An exposed β-strand edge poses an awkward chemical problem: a partner must line up with its backbone hydrogen-bonding groups while also fitting the side chains around it. The site on this Pseudomonas phage tail assembly chaperone offered such an edge, flanked by hydrophobic side chains and loops.

Target sequence: MMNIALVQDNLVVGLAMGDSLGEPIPEGMPVAIGWRFEGGQFSESLSVPVPVDQLAALERDWRDAEVSSTEWLVTRHRDEQDLQRATTLSSEQFAEVLTYRQELRDWPQSPDFPDREHRPIAPAWIAKQSQ

Starting minibinder, 94 residues: SLRYRAYVVLKDKDGKKKVYPVMEFDPDKPDSYTINAPDDFPEEYKSNFKPNAKPPVVLPPGATSQEEMQWAYDVIKRHFKNIDIQRLILRPAN

All structures and outcomes here are model predictions, so experiments might show different effects on binding.

At the start, binder L88 and L90, in the fourth strand, paired with the backbone of target M17 and L15. The binder's second helix lay alongside, with S65, Q66, M69 and Y73 reaching the target's N-terminus, the same strand and its M29–A32 loop. Every edit below is in the binder, and each mutant was made from, and compared with, the best design so far.

## Mutant 1: position 86

Q86M made no real difference in silico. Glutamine at this fourth-strand position only grazed target M1, M17, G18 and D19, and methionine did the same. Neither side chain seemed engaged enough for its polarity to matter, and Q86 stayed.

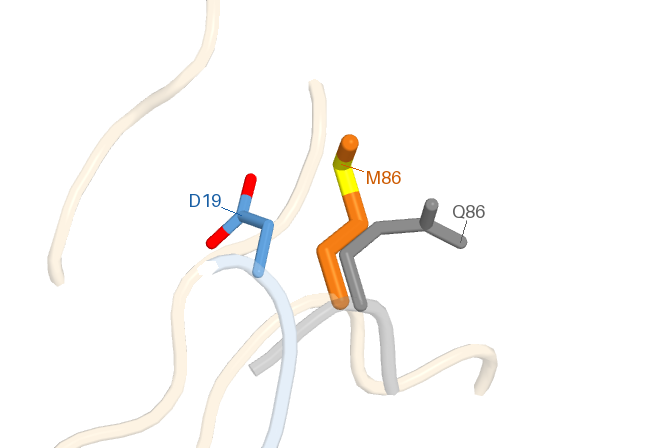
Q86M beside target D19, with the old side chain gray, the new one orange and target residues blue. Only one of the repeated predictions is pictured each time, with dashes for its possible hydrogen bonds; the text counts only contacts that most of the models share.

## Mutant 2: positions 87 and 91

R87Y+R91H was predicted to impair binding, and no reliable pose emerged. In the fourth strand, R87 had rested against target D19 and S20, and the two arginines had hydrogen-bonded to the backbone of target D19 and P111, respectively. Rings may not have reproduced that flexible reach, though either edit could have been responsible.

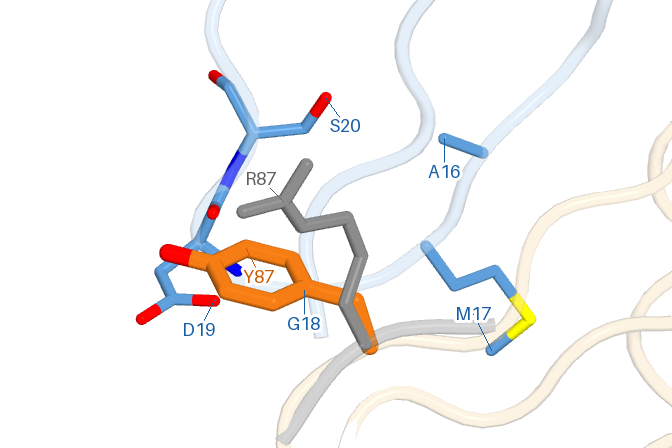
R87Y overlaid on the earlier pose, near target A16–S20.

## Mutant 3: position 5

R5Y was computed to be about neutral and was not kept. R5, in the first strand, had no consistent contact with the target. The mutant's pose was uncertain, so little could be said about the tyrosine.

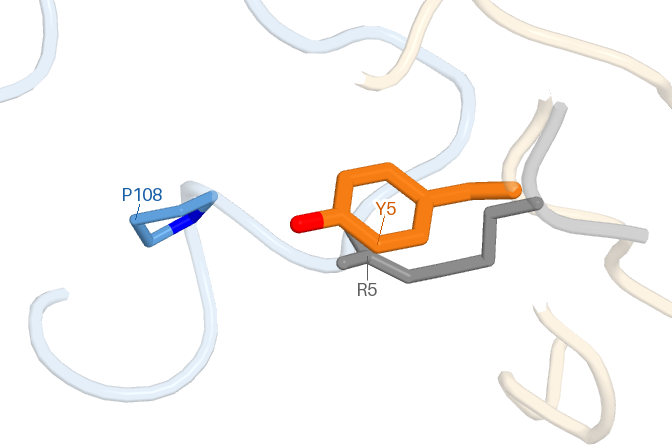
R5Y near target P108.

## Mutant 4: position 65

S65P outperformed the starting design by a wide margin in silico and became the best design so far. Serine, at the start of the second helix, had hydrogen-bonded to the backbone of target V31 and touched A32. Proline gave up that bond and nestled against target P30, V31 and A32. Its ring suits a helix's first turn and probably matched this nonpolar loop better.

Nearby, binder Q66 traded a bond to target M29's backbone for packing on P30. Binder Y73 gained contact with target M17, while binder M69 lost target N3.

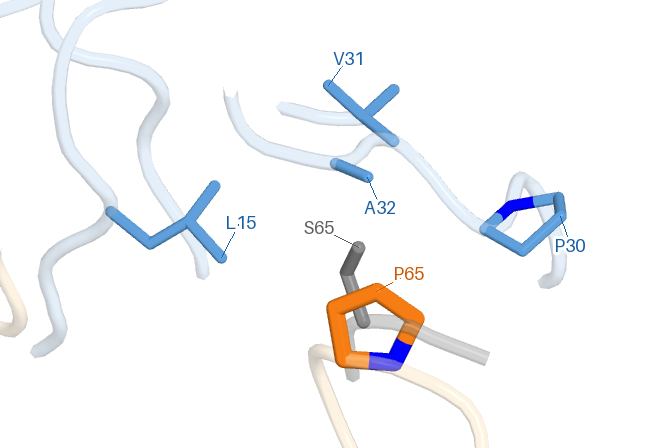
S65P with target L15, P30, V31 and A32.

## Mutant 5: position 69

M69D was computed to be strongly unfavorable, leaving no dependable pose. From the second helix, methionine had covered target L15, A16 and M17. Aspartate is shorter and costly to strip of water, making it a likely mismatch for that greasy surface.

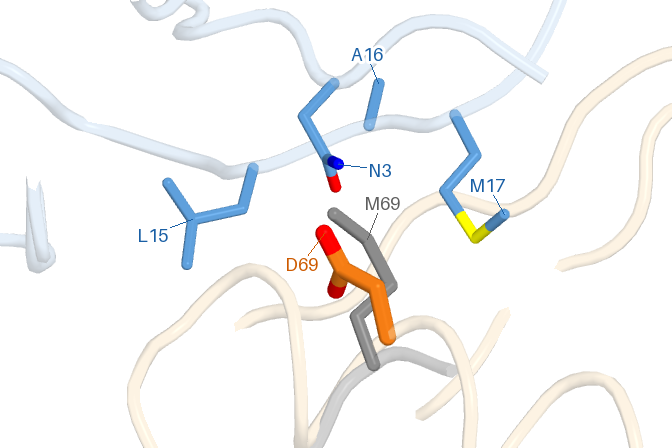
M69D overlaid on the earlier pose, near target N3 and L15–M17.

## Mutant 6: positions 52, 55 and 65

N52D+P55E+P65S underperformed badly in silico and could not be placed with confidence. Binder loop residues N52 and P55 had made no steady target contacts, whereas P65 had lain against target P30–A32. Losing that proline plausibly hurt, but the starting design had a pose with serine there, so the loop edits may have contributed.

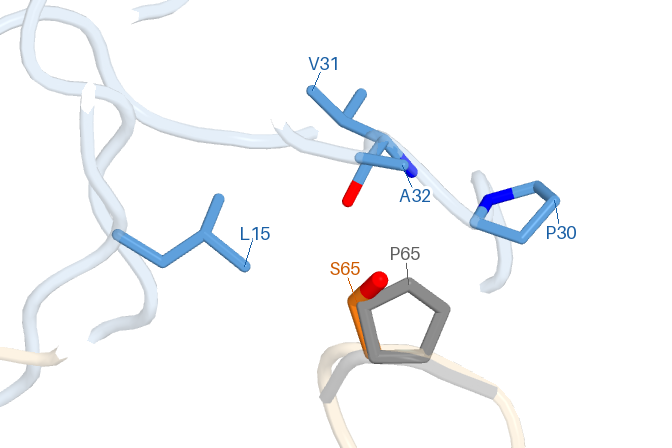
P65S overlaid on the earlier pose, near target L15 and P30–A32.

## Mutant 7: position 88

L88E was predicted to impair binding severely, with no trustworthy pose. Leucine had both paired with target M17's backbone and packed against that residue. Glutamate has the same backbone groups, so the likelier problem was a charge where nonpolar packing had been.

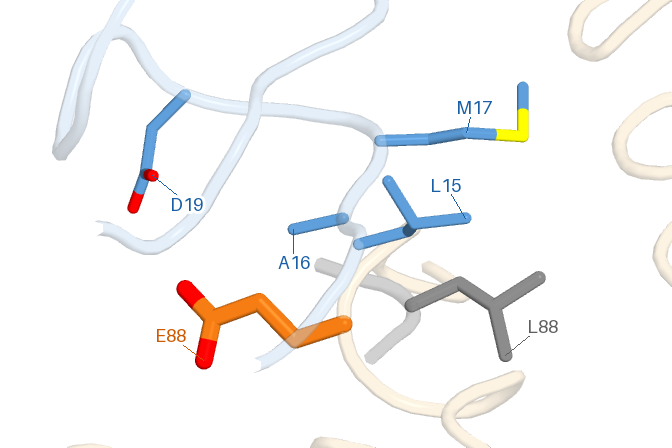
L88E overlaid on the earlier pose, near target L15–M17 and D19.

## Mutant 8: positions 32, 68 and 87

S32G+E68Q+R87V was computed to be favorable, and all three edits were carried forward. Binder positions 32, in a loop, and 68, in the second helix, lacked steady target contacts before and after. R87 had by then formed a salt bridge with target D19 and touched L21; valine rested on target S20 instead.

Binder L90 gained packing on target L15, while binder L2, K17 and R91 lost contacts with target I33, D19 and V13, respectively. Valine's preference for strands may have helped, but no edit was isolated. The predicted gain came despite the loss of the D19 salt bridges.

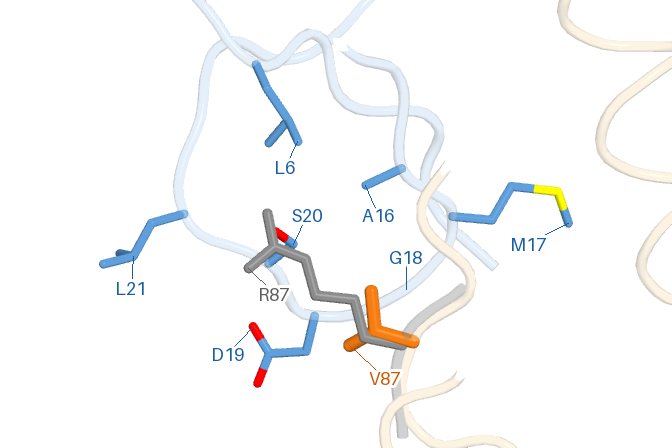
R87V with target L6 and A16–L21.

## Mutant 9: position 73

With Y73I, predicted binding was greatly impaired and the pose became uncertain. Tyrosine had reached from the second helix to target M1. Isoleucine is also hydrophobic, but its shorter, branched shape probably could not replace a broad ring against methionine.

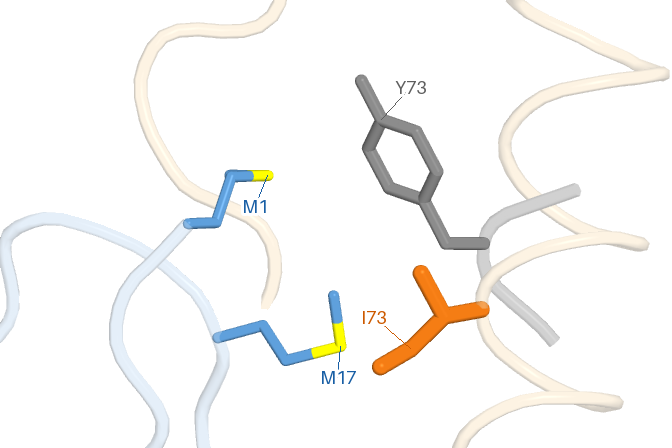
Y73I overlaid on the earlier pose, near target M1 and M17.

## Mutant 10: positions 88 and 90

L88G+L90K proved highly unfavorable in the calculations and gave no credible pose. The leucines had paired with and packed against target M17 and L15. Glycine removed a side chain and loosened the backbone, while lysine brought charge to a nonpolar patch; either could have disrupted the pairing.

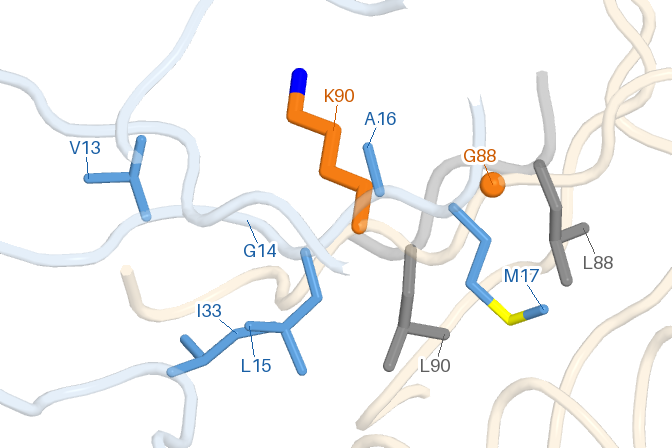
L88G+L90K overlaid on the earlier pose, near target V13–M17 and I33.

## Mutant 11: positions 69 and 87

M69F+V87A substantially underperformed the best design so far in silico, without a reliable pose. M69 had spanned target L15–M17, and V87 had touched target S20. A rigid ring may have fitted poorly where methionine could bend, or alanine may have weakened the strand.

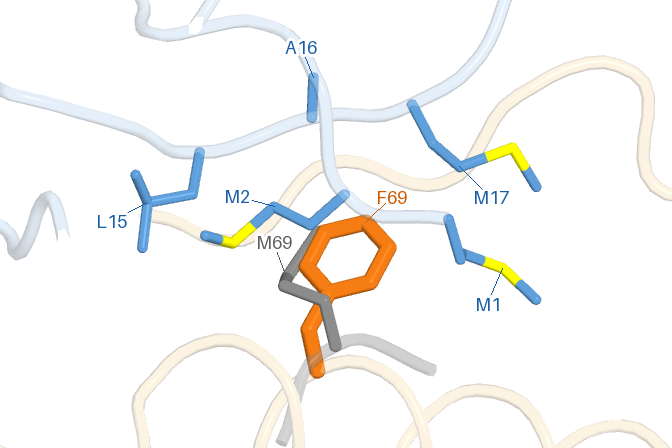
M69F near target M1, M2 and L15–M17.

## Mutant 12: positions 19 and 36

V19T+N36E was predicted to improve binding and became the best design so far. In the binder's second strand, V19 no longer had a steady target contact, whereas threonine packed on target P111. Position 36, in the third strand, made none with either residue. Binder L2 regained target I33, and binder L90 lost its packing on target L15.

Threonine keeps valine's branched shape but adds a hydroxyl, which may suit a partly exposed rim. Its share of the gain could not be separated from that of E36.

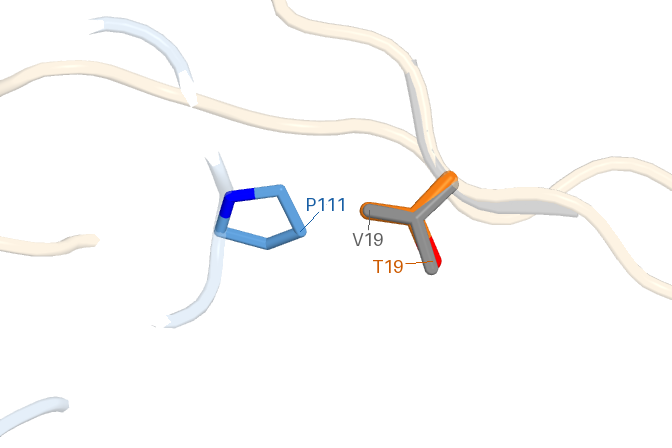
V19T beside target P111, with the two binders overlaid.

## Mutant 13: position 88

L88E, tried on this newer background, was computed to be very unfavorable. Glutamate left target M17 and lay against L6 as the pose shifted. The strand pairing slipped by one residue, with binder V87 and I89 now bonding to target M17 and L15.

Binder R5 gained a salt bridge to target E117, but binder L2, T64 and Q66 lost packing on target I33, P30 and N3. The slip suggested that the original alignment could not comfortably hold a charge at 88.

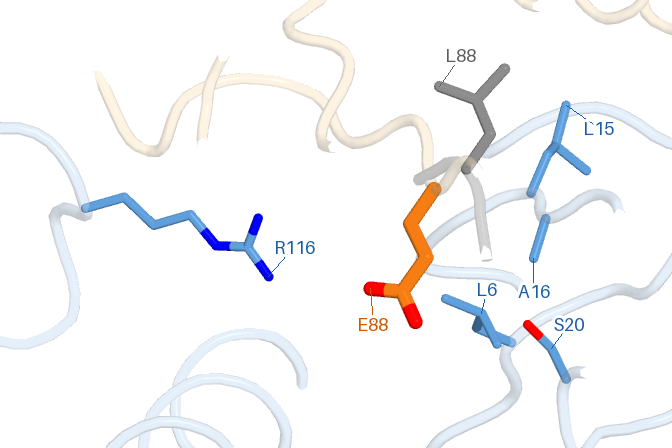
L88E with target L6, L15, A16, S20 and R116, with the two binders overlaid.

## Mutant 14: positions 5 and 66

For R5V+Q66N, the prediction was a large impairment of binding. R5 had only brushed target P108, and valine made no steady contact. Q66 had packed on target N3 and P30 and hydrogen-bonded to V31's backbone; asparagine, one carbon shorter, only bonded to N3. Binder T64 also lost target P30. Lost reach at 66 was a plausible cause, though R5V was never tested alone.

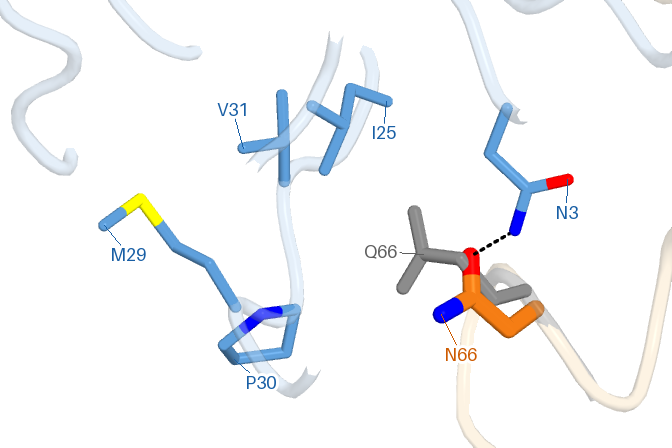
Q66N with target N3, I25 and M29–V31.

## Mutant 15: positions 19 and 90

T19A+L90N underperformed markedly in silico, and its pose was unresolved. T19 had touched target P111, and L90 had paired with target L15. Alanine offers less packing surface and asparagine is a poor strand former, so both edits were suspects.

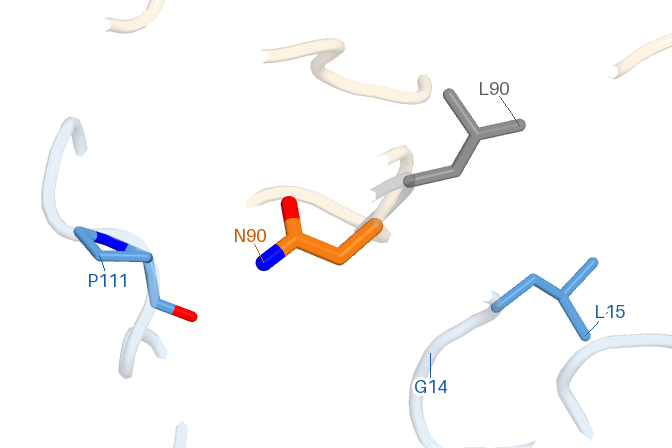
L90N overlaid on the earlier pose, near target G14, L15 and P111.

## Mutant 16: positions 87 and 91

V87L+R91E was predicted to impair binding heavily. Leucine kept valine's contact with target S20 and added A16 and G18. Glutamate, however, lost arginine's hydrogen bond to target P111's backbone and merely skimmed V13 and I33. A carboxylate cannot donate to a backbone carbonyl, which may have outweighed the extra packing, although leucine could also have been at fault.

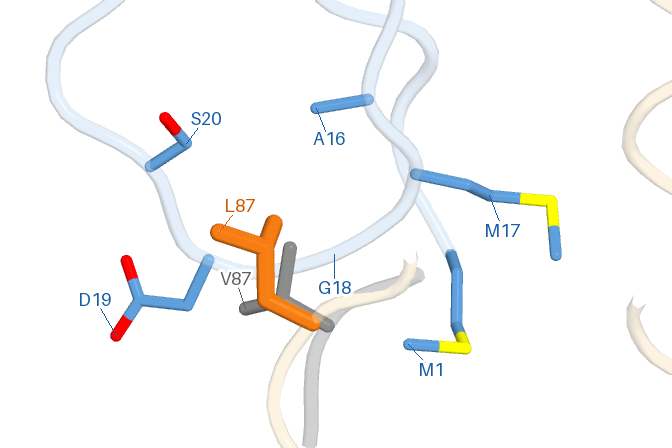
V87L with target M1 and A16–S20.

## Mutant 17: positions 21, 66 and 90

P21R+Q66M+L90I was computed to be sharply unfavorable. Binder position 21, in the second strand, had no steady target contact either way, and I90 preserved the pairing with target L15. Methionine at 66 lost glutamine's bond to target V31 and only grazed N3 and M29. The pose shifted, pulling binder T64 and P65 off target P30 and binder L2 off target I33. The missing amide may explain this, but three edits left the cause open.

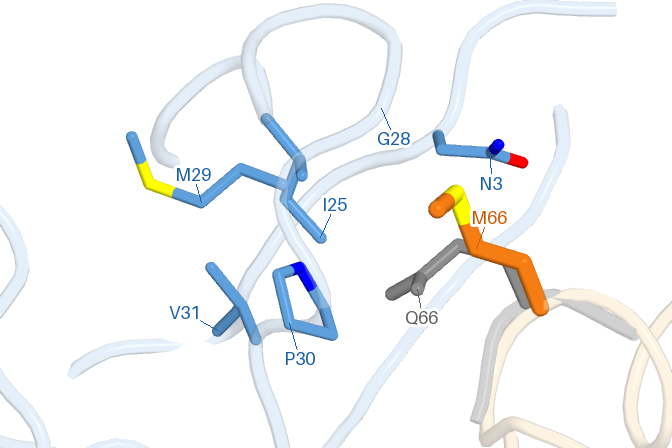
Q66M with target N3, I25 and G28–V31.

## What this target wants

Mutant 12 was the overall best, combining V19T, S32G, N36E, S65P, E68Q and R87V. It far outperformed the starting design in silico, with a confidently modelled interface.

Final sequence: SLRYRAYVVLKDKDGKKKTYPVMEFDPDKPDGYTIEAPDDFPEEYKSNFKPNAKPPVVLPPGATPQEQMQWAYDVIKRHFKNIDIQVLILRPAN

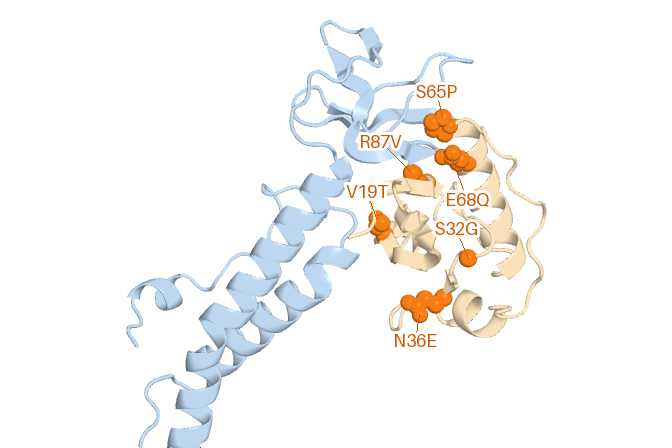
The final complex, with the target pale blue, the binder pale orange and side chains that differ from the start as orange spheres.

The predictions favor a binder strand aligned with target L15–M17, with leucine at 88 and probably at 90. Beside it, they favor a helix presenting proline at 65 to the target's P30–A32 loop, methionine at 69 to its nonpolar strand, and tyrosine at 73 to its M1 and M17.

Evidence from combined edits more tentatively favors compact, branched residues at binder positions 19 and 87, and long hydrogen-bond donors, Q66 and R91, that reach the target's backbone. Binder L2, Y4 and P92 also covered target I33, Y7 met target S110 and P111, and N94 bonded to target R60, but none of these was varied.

The predictions argue against acidic side chains at 69 or 88, against trading the ring at 73 for isoleucine, and against assuming that extra contacts or salt bridges will improve a design.